The difficulty with this site on UPF0237 protein GT601_13760, from Acidaminobacter sp., was its mixed chemistry. Along a helix and the neighbouring loops and strand, nonpolar side chains and a tyrosine lay close to both acidic and basic residues. An antibody Fv had to cover the greasy parts while accommodating charged groups that are costly to strip of water.

The target sequence, which may be one domain of the protein, was: MGAIQLKAVITVLGKDRPGIIAKIATALYEREVNIDDISQTIMQGLFTMVMIVDLGKLNTNIEELQAKMQEVENELGMQIRVKREEVFTAMHQI

The starting Fv, with its heavy and light variable domains, was: VH: EVQLVESGGGLVKPGGSLRLSCAASGFTISEYRMHWVRQAPGKGLEWVSSISGSRNNTYYADSVKGRFTISRDNSGNSLFLQMNSLRVEDTAVYYCAREVEYYDDDGDVPLLGNWGQGTLVTVSS VL: QSVLTQTPSASGTPGQRVTISCSGSRSIIGYSYVYWFQQFPGAAPQLLIYRDDERPSGVPARFSGSKSDTSASLAISGLRSEDEAHYYCAALNFKRLQTVFGGGTKVTVL

This is the structural model for those sequences.
């Protein structure tokens, strides 16, 4: 018997500007989404970021989270993608 | 008008228990993340616990985890903190506070914008 | 030790500018909004600055906030005797979904 852990990968790409991470992270916090890991790079004014997030306590659904990220995307003029990643925990098998 | 009124503080011996209450008025308590924050005499603010508005997820500082339980009674519009196995270092004024989770445009929502007056808990032999 | 480290005290004379610092990791300060609270003796804290640099209604413009990846600052310009209080920074720990406070700064008006 196995369990599915609910994780997502959020990718952010666009022109570097103040407050990118804080705005995204606040939206995740309000939906009770933990940020497990962040990797970001700024190359010649281009901001790129990958977040690994935990959806286990998500207080809404993935569609609402994606809609909120689209709202943030439009406000910031950036590309934000949310891709759910399913992770099987070890199954007990005899 | 938003008001938060804490009660239930008092003197208790180490190992004892107390239940703090926070009566809310001017808003519906179930719609907001609510917090307990404490301040030992002459010391700074220490976050203790929170409860979310939508799913009743609870969060605790490491110093109180396993001993304190945050809860909410929506019919009475009240927040609670059950404190068990109290220690001398739990002596503090305990505040309840509202986190405004309501989103308007651009999230102009102040974190911990409403506080009660606090209630004193003294843990002493 | 606090996750957010504040200078323990600051002082100035009326009319001077006083700056209070709040230091932390990029994962706390850089990744979240910073909030500032003012607390007078015997009173509950009051929100002074939210979302790094915004003032709630009723907070005078002489209070201002700013932030970098690992540090936040509260500046009080035109210092007045009524500004004598404790000031606390706060931020969200997004890995634990918890609020953290700095240790506080006592501002003394000389």
């Amino acid at each position: 018997m196995g369990a599915i852990q609910l994780k997502a990968v959020i990718t952010v790409l666009g022109k570097d500007r103040p407050g990118i991470i804080a705005k995204i992270a606040t939206a995740l916090y309000e939906r009770e989404v933990n940020i497990d890991d962040i990797s970001q790079t700024i190359m010649q004014g281009l901001f790129t970021m990958v977040m690994i997030v935990d959806l286990g306590k998500l207080n809404t659904n993935i569609e609402e989270l994606q809609a909120k990220m689209q709202e943030v995307e439009n406000e910031l003029g950036m590309q934000i993608r949310v891709k759910r990643e399913e992770v099987f925990t070890a199954m007990h098998q005899i | 008008e938003v008001q938060l009124v804490e009660s239930g503080g008092g003197l208790v011996k180490p190992g004892g228990s107390l239940r703090l209450s926070c009566a809310a008025s001017g808003f519906t308590i179930s719609e907001y993340r609510m917090h307990w924050v404490r301040q030992a005499p002459g010391k700074g603010l220490e976050w203790v616990s929170s409860i979310s508005g939508s799913r009743n997820n609870t969060y605790y500082a490491d110093s109180v985890k396993g001993r304190f339980t945050i809860s909410r009674d929506n019919s009475g519009n009240s927040l609670f903190l059950q404190m068990n196995s109290l220690r001398v270092e739990d002596t503090a004024v305990y505040y309840c506070a509202r986190e405004v989770e309501y989103y308007d445009d651009d999230g102009d929502v102040p974190l911990l914008g409403n506080w009660g007056q606090g209630t004193l808990v003294t843990v002493s032999s | 030790q606090s996750v957010l480290t504040q200078t323990p005290s600051a002082s100035g004379t009326p009319g001077q500018r006083v700056t209070i610092s709040c230091s932390g990791s990029r994962s706390i300060i850089g990744y979240s909004y910073v909030y500032w609270f003012q607390q007078f003796p015997g009173a509950a804290p009051q929100l002074l600055i939210y979302r790094d640099d915004e003032r709630p209604s009723g907070v005078p413009a002489r209070f201002s906030g700013s932030k970098s990846d690992t540090s936040a600052s509260l500046a009080i310009s035109g210092l007045r005797s009524e500004d004598e209080a404790h000031y606390y920074c706060a931020a969200l720990n997004f890995k634990r979904l918890q609020t953290v406070f700095g240790g506080g700064t006592k501002v003394t008006v000389l």

All structures and binding changes here came from computational prediction, and none was measured. Numbering runs sequentially along each chain and follows no antibody scheme. Antibody residues are labelled heavy or light, and each mutant was compared with the current lead, initially the starting Fv.

## Mutant 1: light L97H

Light L97, in CDR-L3, packed against target Y29, E32, V33 and N34. Replacing it with histidine was predicted to impair binding severely. No reliable binding pose emerged, so the new contacts were unknown. A flat, polar imidazole was probably a poor substitute for a branched hydrocarbon lying against the target's tyrosine and valine.

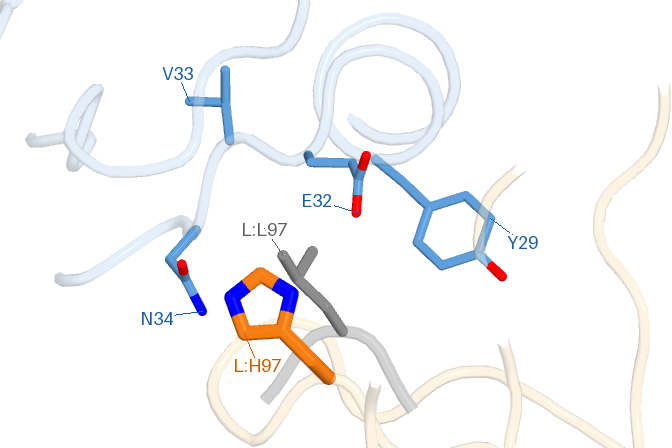
Light L97H overlaid on the earlier design's pose near target Y29, E32, V33 and N34, with the old side chain gray, the new one orange and target residues blue. In every panel, a dashed line is a polar contact in that particular model; the text goes by what most predictions agree on, which may be fewer bonds.

## Mutant 2: heavy S52I

This mutation put isoleucine in place of a CDR-H2 serine that hydrogen-bonded to target E32. Computed binding went down sharply, and the complex could not be modelled with confidence. Isoleucine has no hydroxyl to offer a carboxylate, and its bulk may also have crowded heavy N57 and Y59, which bonded to the same glutamate.

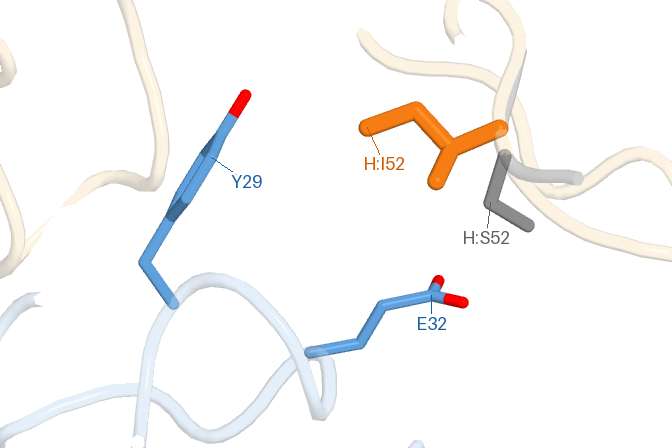
Heavy S52I, shown with target Y29 and E32.

## Mutant 3: light S32F

Light S32 in CDR-L1 only grazed target A22. With phenylalanine there, the mutant underperformed badly in silico and had no dependable pose. A faint contact need not mean spare room, and the ring may simply have been too large to fit beside the target helix.

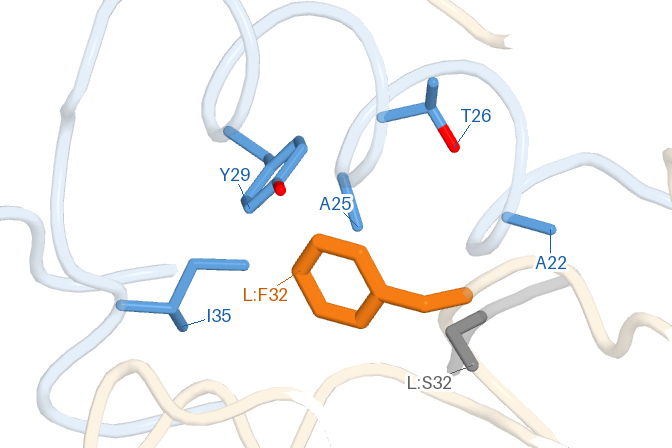
Light S32F superimposed on the earlier pose, with target A22, A25, T26, Y29 and I35.

## Mutant 4: light F94H

Light F94 in CDR-L3 rested on target A25, T26, Y29 and I35, and its backbone hydrogen-bonded to the backbone of I35. Histidine at this position was predicted to destabilize the complex greatly. The model could not place the antibody with any certainty. Although histidine kept an aromatic ring, it likely brought too much polarity to a mostly nonpolar patch.

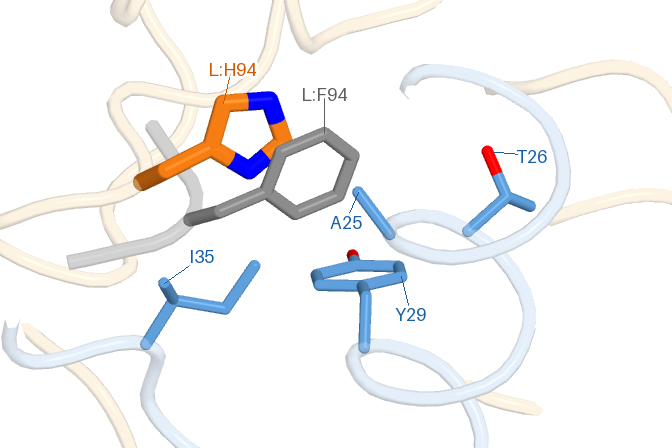
Light F94H laid over the earlier pose, beside target A25, T26, Y29 and I35.

## Mutant 5: light T99A

Alanine replaced light T99, a CDR-L3 residue in marginal contact with target Y29. Computed binding fell steeply, leaving no trustworthy pose. So slight a contact did not explain the loss. The threonine may have helped to hold its loop in shape.

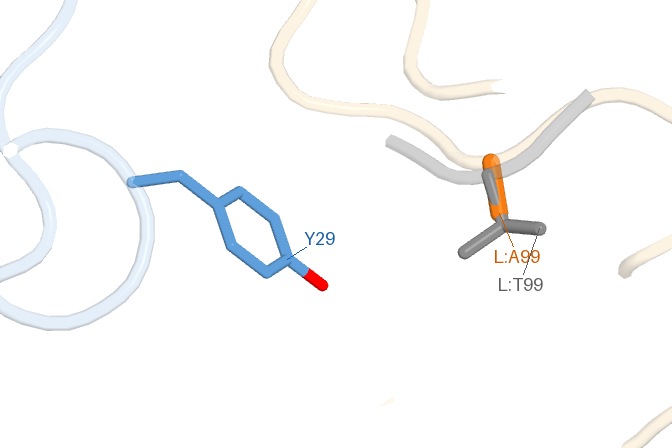
Light T99A overlaid on the earlier pose, near target Y29.

## Mutant 6: light R51T

Light R51 in CDR-L2 placed a positive charge near target K23, which was also positive. Changing it to threonine left predicted binding essentially unchanged, and the starting Fv remained the current lead.

The threonine made no consistent contact with the target. Elsewhere, heavy P110 gained packing against target T26 and Y29, while light F94 lost its packing against target I35. These shifts may have offset each other, or the repulsion may have been mild to begin with.

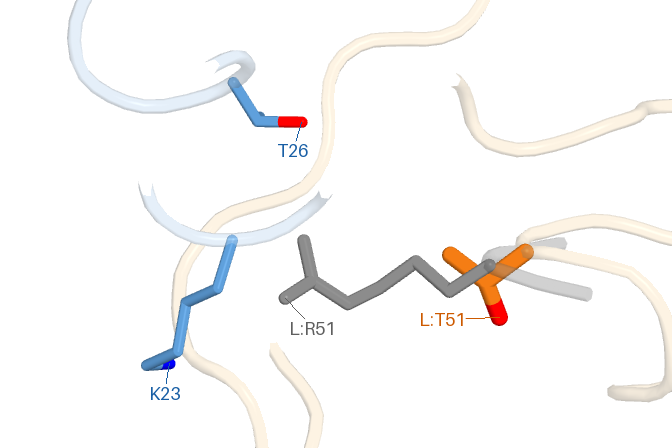
Light R51T, shown with target K23 and T26.

## Mutant 7: light F94Y

Tyrosine added a hydroxyl to the light F94 ring that sat on target A25, T26, Y29 and I35. The mutation was predicted to impair binding heavily, and no convincing pose was found. The hydroxyl may have needed more space, or a better polar environment, than the patch provided.

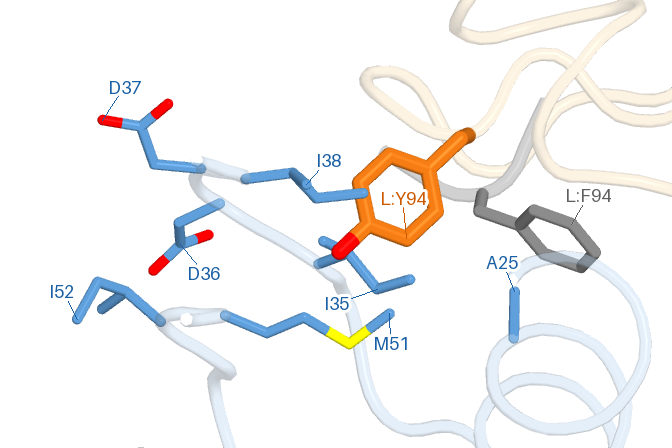
Light F94Y superimposed on the earlier pose, with target A25, I35, D36, D37, I38, M51 and I52.

## Mutant 8: heavy R33Q

Heavy R33 in CDR-H1 hydrogen-bonded to both the side chain and backbone of target Y29, packed against Y29 and E32, and formed a salt bridge with E32. The glutamine mutant underperformed by a wide margin in silico, with its binding geometry unresolved. Being shorter and neutral, glutamine presumably could not reproduce the arginine's combination of reach, charge and hydrogen-bond donors.

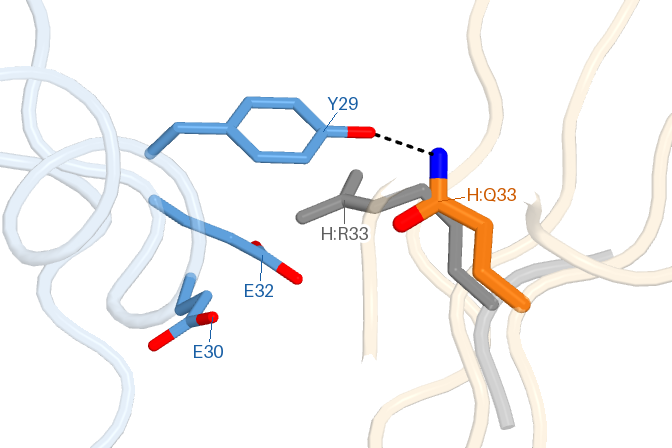
Heavy R33Q, shown with target Y29, E30 and E32.

## Mutant 9: light Y33D

Light Y33 in CDR-L1 covered A22 and T26 on the target helix. Exchanging it for aspartate was predicted to destabilize the complex severely, and no credible pose remained. Any attraction to nearby target K23 apparently could not make up for losing a broad ring and putting a charge against the helix face.

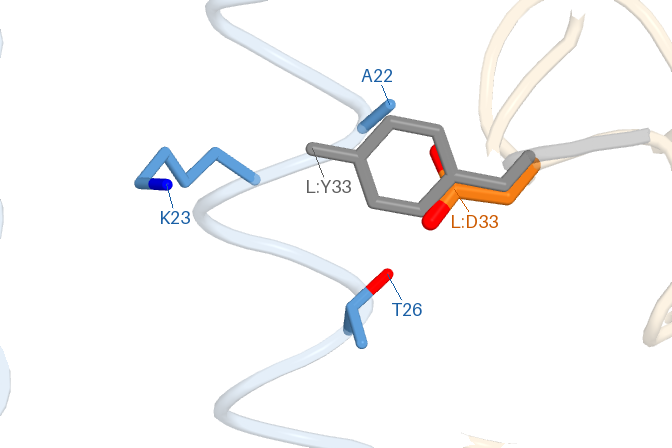
Light Y33D laid over the earlier pose, beside target A22, K23 and T26.

## Mutant 10: light F94Q

Glutamine was tried in place of light F94 and its contacts with target A25, T26, Y29 and I35. Computed binding dropped a long way, again without a reliable pose. As with histidine, the likely trouble was a polar group occupying a spot suited to hydrocarbon.

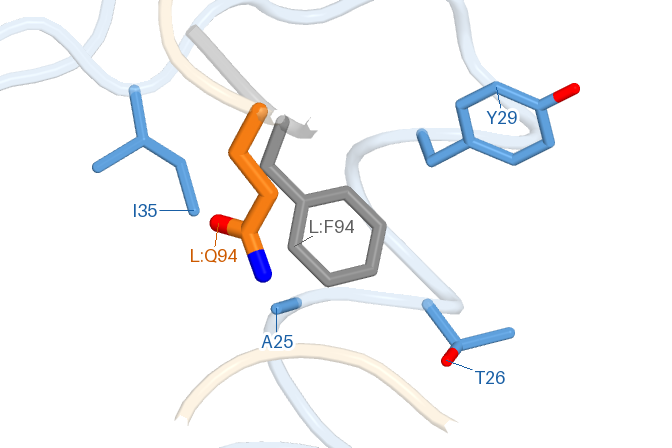
Light F94Q overlaid on the earlier pose, with target A25, T26, Y29 and I35.

## Mutant 11: light F94I

Here isoleucine took over from light F94 on the same target A25, T26, Y29 and I35 patch. It performed about as well as the current lead in silico and was not carried forward.

The isoleucine packed against target A25 and I35, but the contacts with T26 and Y29 and the backbone bond to I35 were gone. Heavy R55 also lost its hydrogen bond to the backbone of target L58. That these losses were tolerated suggested that nonpolar character mattered more at light 94 than aromaticity.

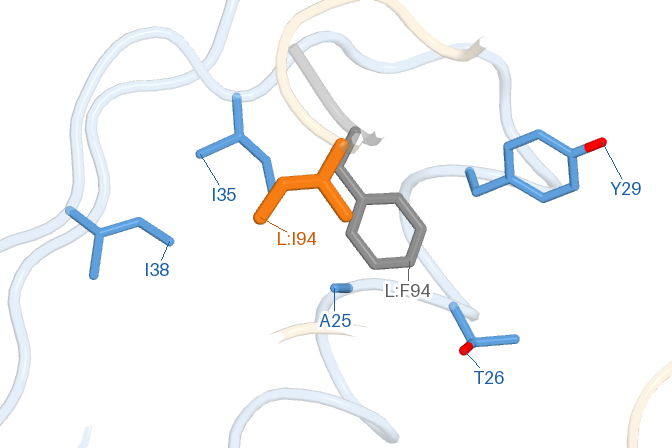
Light F94I, shown with target A25, T26, Y29, I35 and I38.

## Mutant 12: light L97E

This mutation introduced glutamate where light L97 lay against target Y29, E32, V33 and N34. It was predicted to impair binding drastically, and the pose became uncertain. The carboxylate would probably have been partly buried and close to target E32. Together with the histidine result, this pointed to a need for a nonpolar side chain.

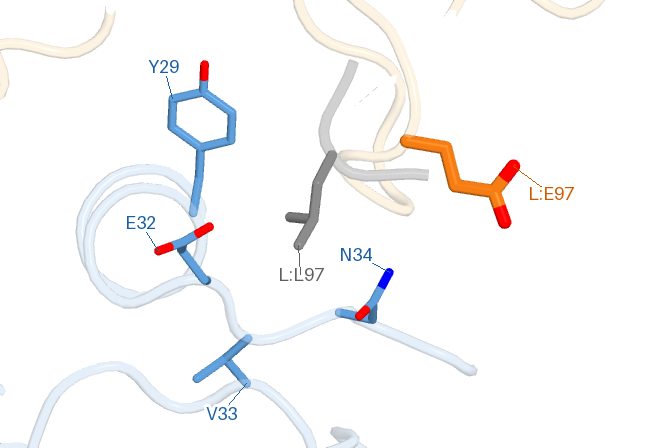
Light L97E superimposed on the earlier pose, near target Y29, E32, V33 and N34.

## Mutant 13: light R51K

Lysine replaced light R51, the arginine near the like charge of target K23. Computed binding went up, and this mutant became the current lead.

The lysine had no persistent target contact, and heavy N57 lost its hydrogen bond to the backbone of target K57, so the contacts did not account for the gain. Relief of repulsion was not a sufficient explanation either, since lysine kept the charge and uncharged threonine had brought no benefit.

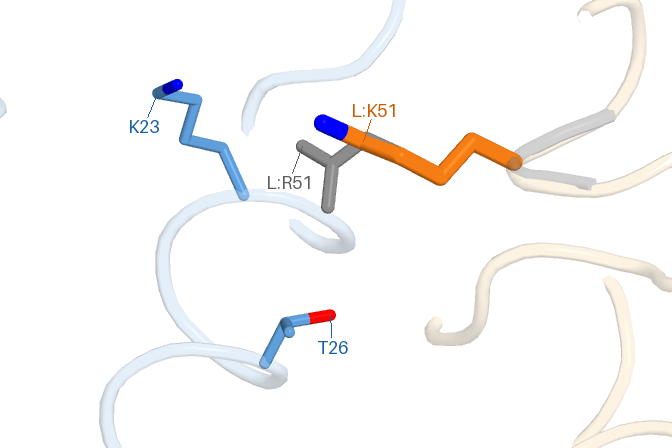
Light R51K, shown with target K23 and T26.

## Mutant 14: light Y31W

Light Y31 in CDR-L1 packed against target I21 and I38. Tryptophan in its place was predicted to stabilize the complex, and it joined light R51K in the current lead.

The indole kept both isoleucine contacts and also reached target I35 and D37. Its larger surface probably covered more of the hydrophobic patch where the target's helix met the strand.

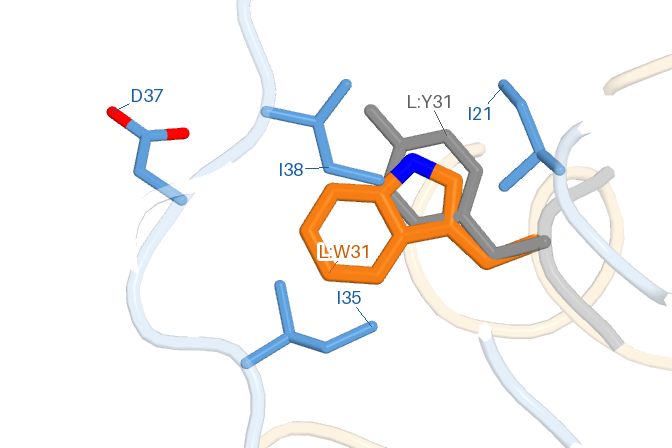
Light Y31W, shown with target I21, I35, D37 and I38.

## Mutant 15: light S32K

Light S32, which just brushed target A22, was changed to lysine. The mutant fell far below the current lead in silico and gave no dependable pose. Phenylalanine and lysine differ greatly in chemistry but are both much larger than serine, so limited space was the simplest shared explanation. Target K23 may have added some repulsion.

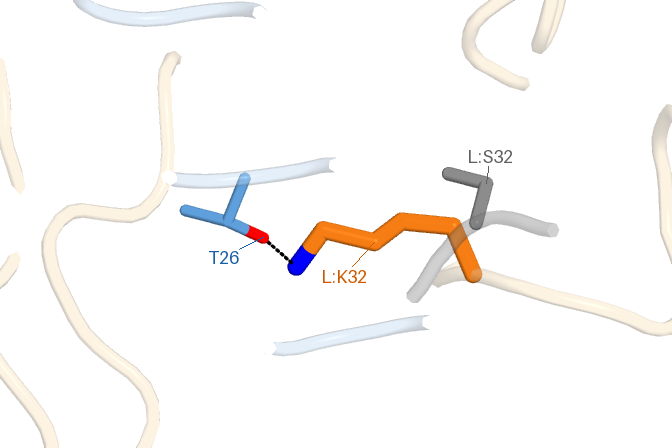
Light S32K, shown with target T26.

## Mutant 16: heavy E101L

Heavy E101 in CDR-H3 held its negative charge close to that of target E30. Substituting leucine was predicted to improve binding, and the mutation was added to the current lead alongside light R51K and Y31W.

The leucine packed against E30. It likely helped by removing a repulsion and offering a nonpolar surface to the glutamate's methylene groups, although this mutant could not separate the two effects.

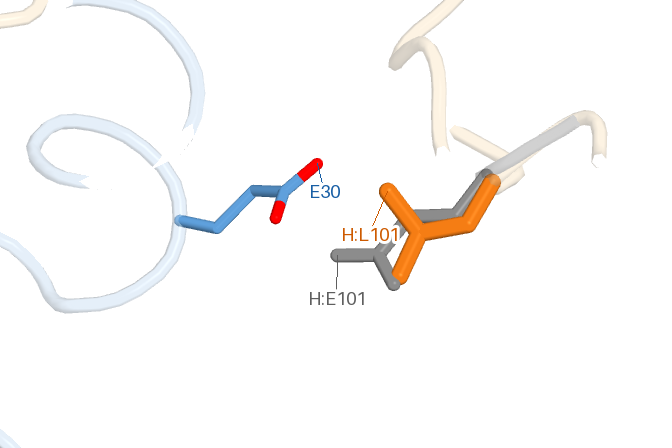
Heavy E101L, shown with target E30.

## Mutant 17: light F94Y

Tyrosine was tested again at light 94, now in the updated lead, where the phenylalanine still contacted target A25, T26, Y29 and I35. Computed binding went down, though less drastically than in the starting background, and the phenylalanine stayed.

This time a pose was obtained. The tyrosine retained the packing and the backbone bond to target I35, and added a hydrogen bond to target T26. That bond presumably did not repay the cost of taking the hydroxyl out of water, consistent with the other polar replacements here.

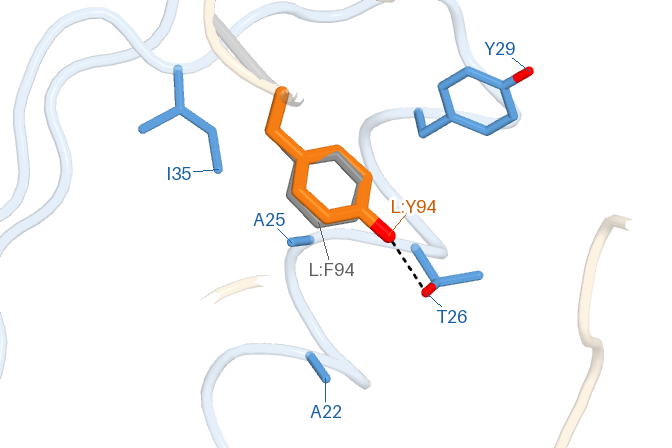
Light F94Y, shown with target A22, A25, T26, Y29 and I35.

## Mutant 18: heavy N57D

Heavy N57 in CDR-H2 hydrogen-bonded to target E32 and packed against E32 and K57, with a bond to the K57 backbone in some of the models. Converting it to aspartate was predicted to destabilize the complex, so the current lead was kept.

The aspartate lost those interactions and left a negative charge near E32. Since the two side chains have nearly the same shape, the likely cause was replacing a hydrogen-bond donor with a group that repelled its former partner.

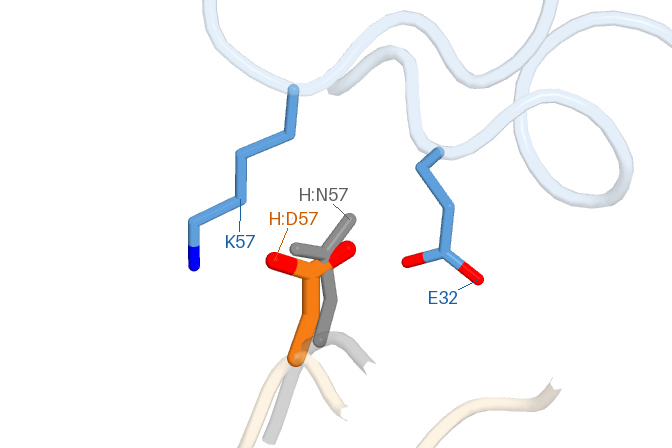
Heavy N57D, shown with target E32 and K57.

## The resulting design

The best design combined light R51K, light Y31W and heavy E101L. It far outperformed the starting Fv in silico, and its interface was predicted with confidence.

Its sequence was: VH: EVQLVESGGGLVKPGGSLRLSCAASGFTISEYRMHWVRQAPGKGLEWVSSISGSRNNTYYADSVKGRFTISRDNSGNSLFLQMNSLRVEDTAVYYCAREVLYYDDDGDVPLLGNWGQGTLVTVSS VL: QSVLTQTPSASGTPGQRVTISCSGSRSIIGWSYVYWFQQFPGAAPQLLIYKDDERPSGVPARFSGSKSDTSASLAISGLRSEDEAHYYCAALNFKRLQTVFGGGTKVTVL

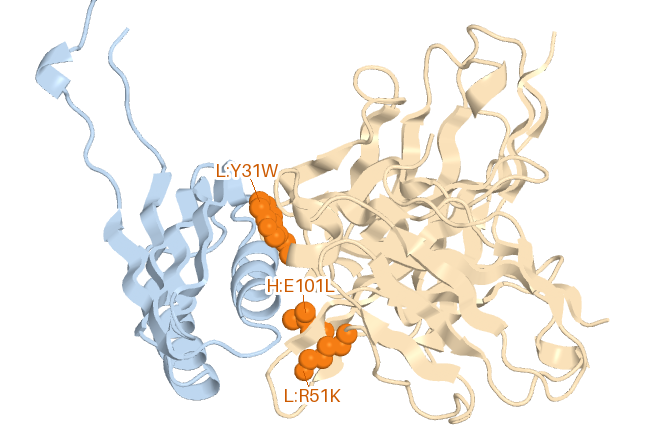
The whole final complex, with the target pale blue, the antibody pale orange and the side chains that differ from the start as orange spheres.

## What this target wanted from a binder

The predictions favored hydrophobic coverage of the helix and adjoining strand, mainly by the light chain. That meant a large aromatic at light 31 over target I21, I35 and I38, and tyrosine at light 33 over target A22 and T26. Light 94 suited phenylalanine or isoleucine, and light 97 suited leucine. Light 32 was best left small and light 99 as threonine, while lysine was preferred at light 51 for reasons that remained unclear.

On the heavy chain, the predictions favored hydrogen-bonding partners for target Y29 and E32. In the final model, heavy R33 and E99 bonded to Y29, while heavy S52, N57 and Y59 bonded to E32. Beside target E30, leucine at heavy 101 was preferred to glutamate, although heavy D108 still left a like charge nearby.

The changes to avoid, by these predictions, were polar replacements at light 94 and 97, an acid at light 33, bulk at light 32 or heavy 52, loss of the heavy 33 arginine, and negative charge facing target E30 or E32.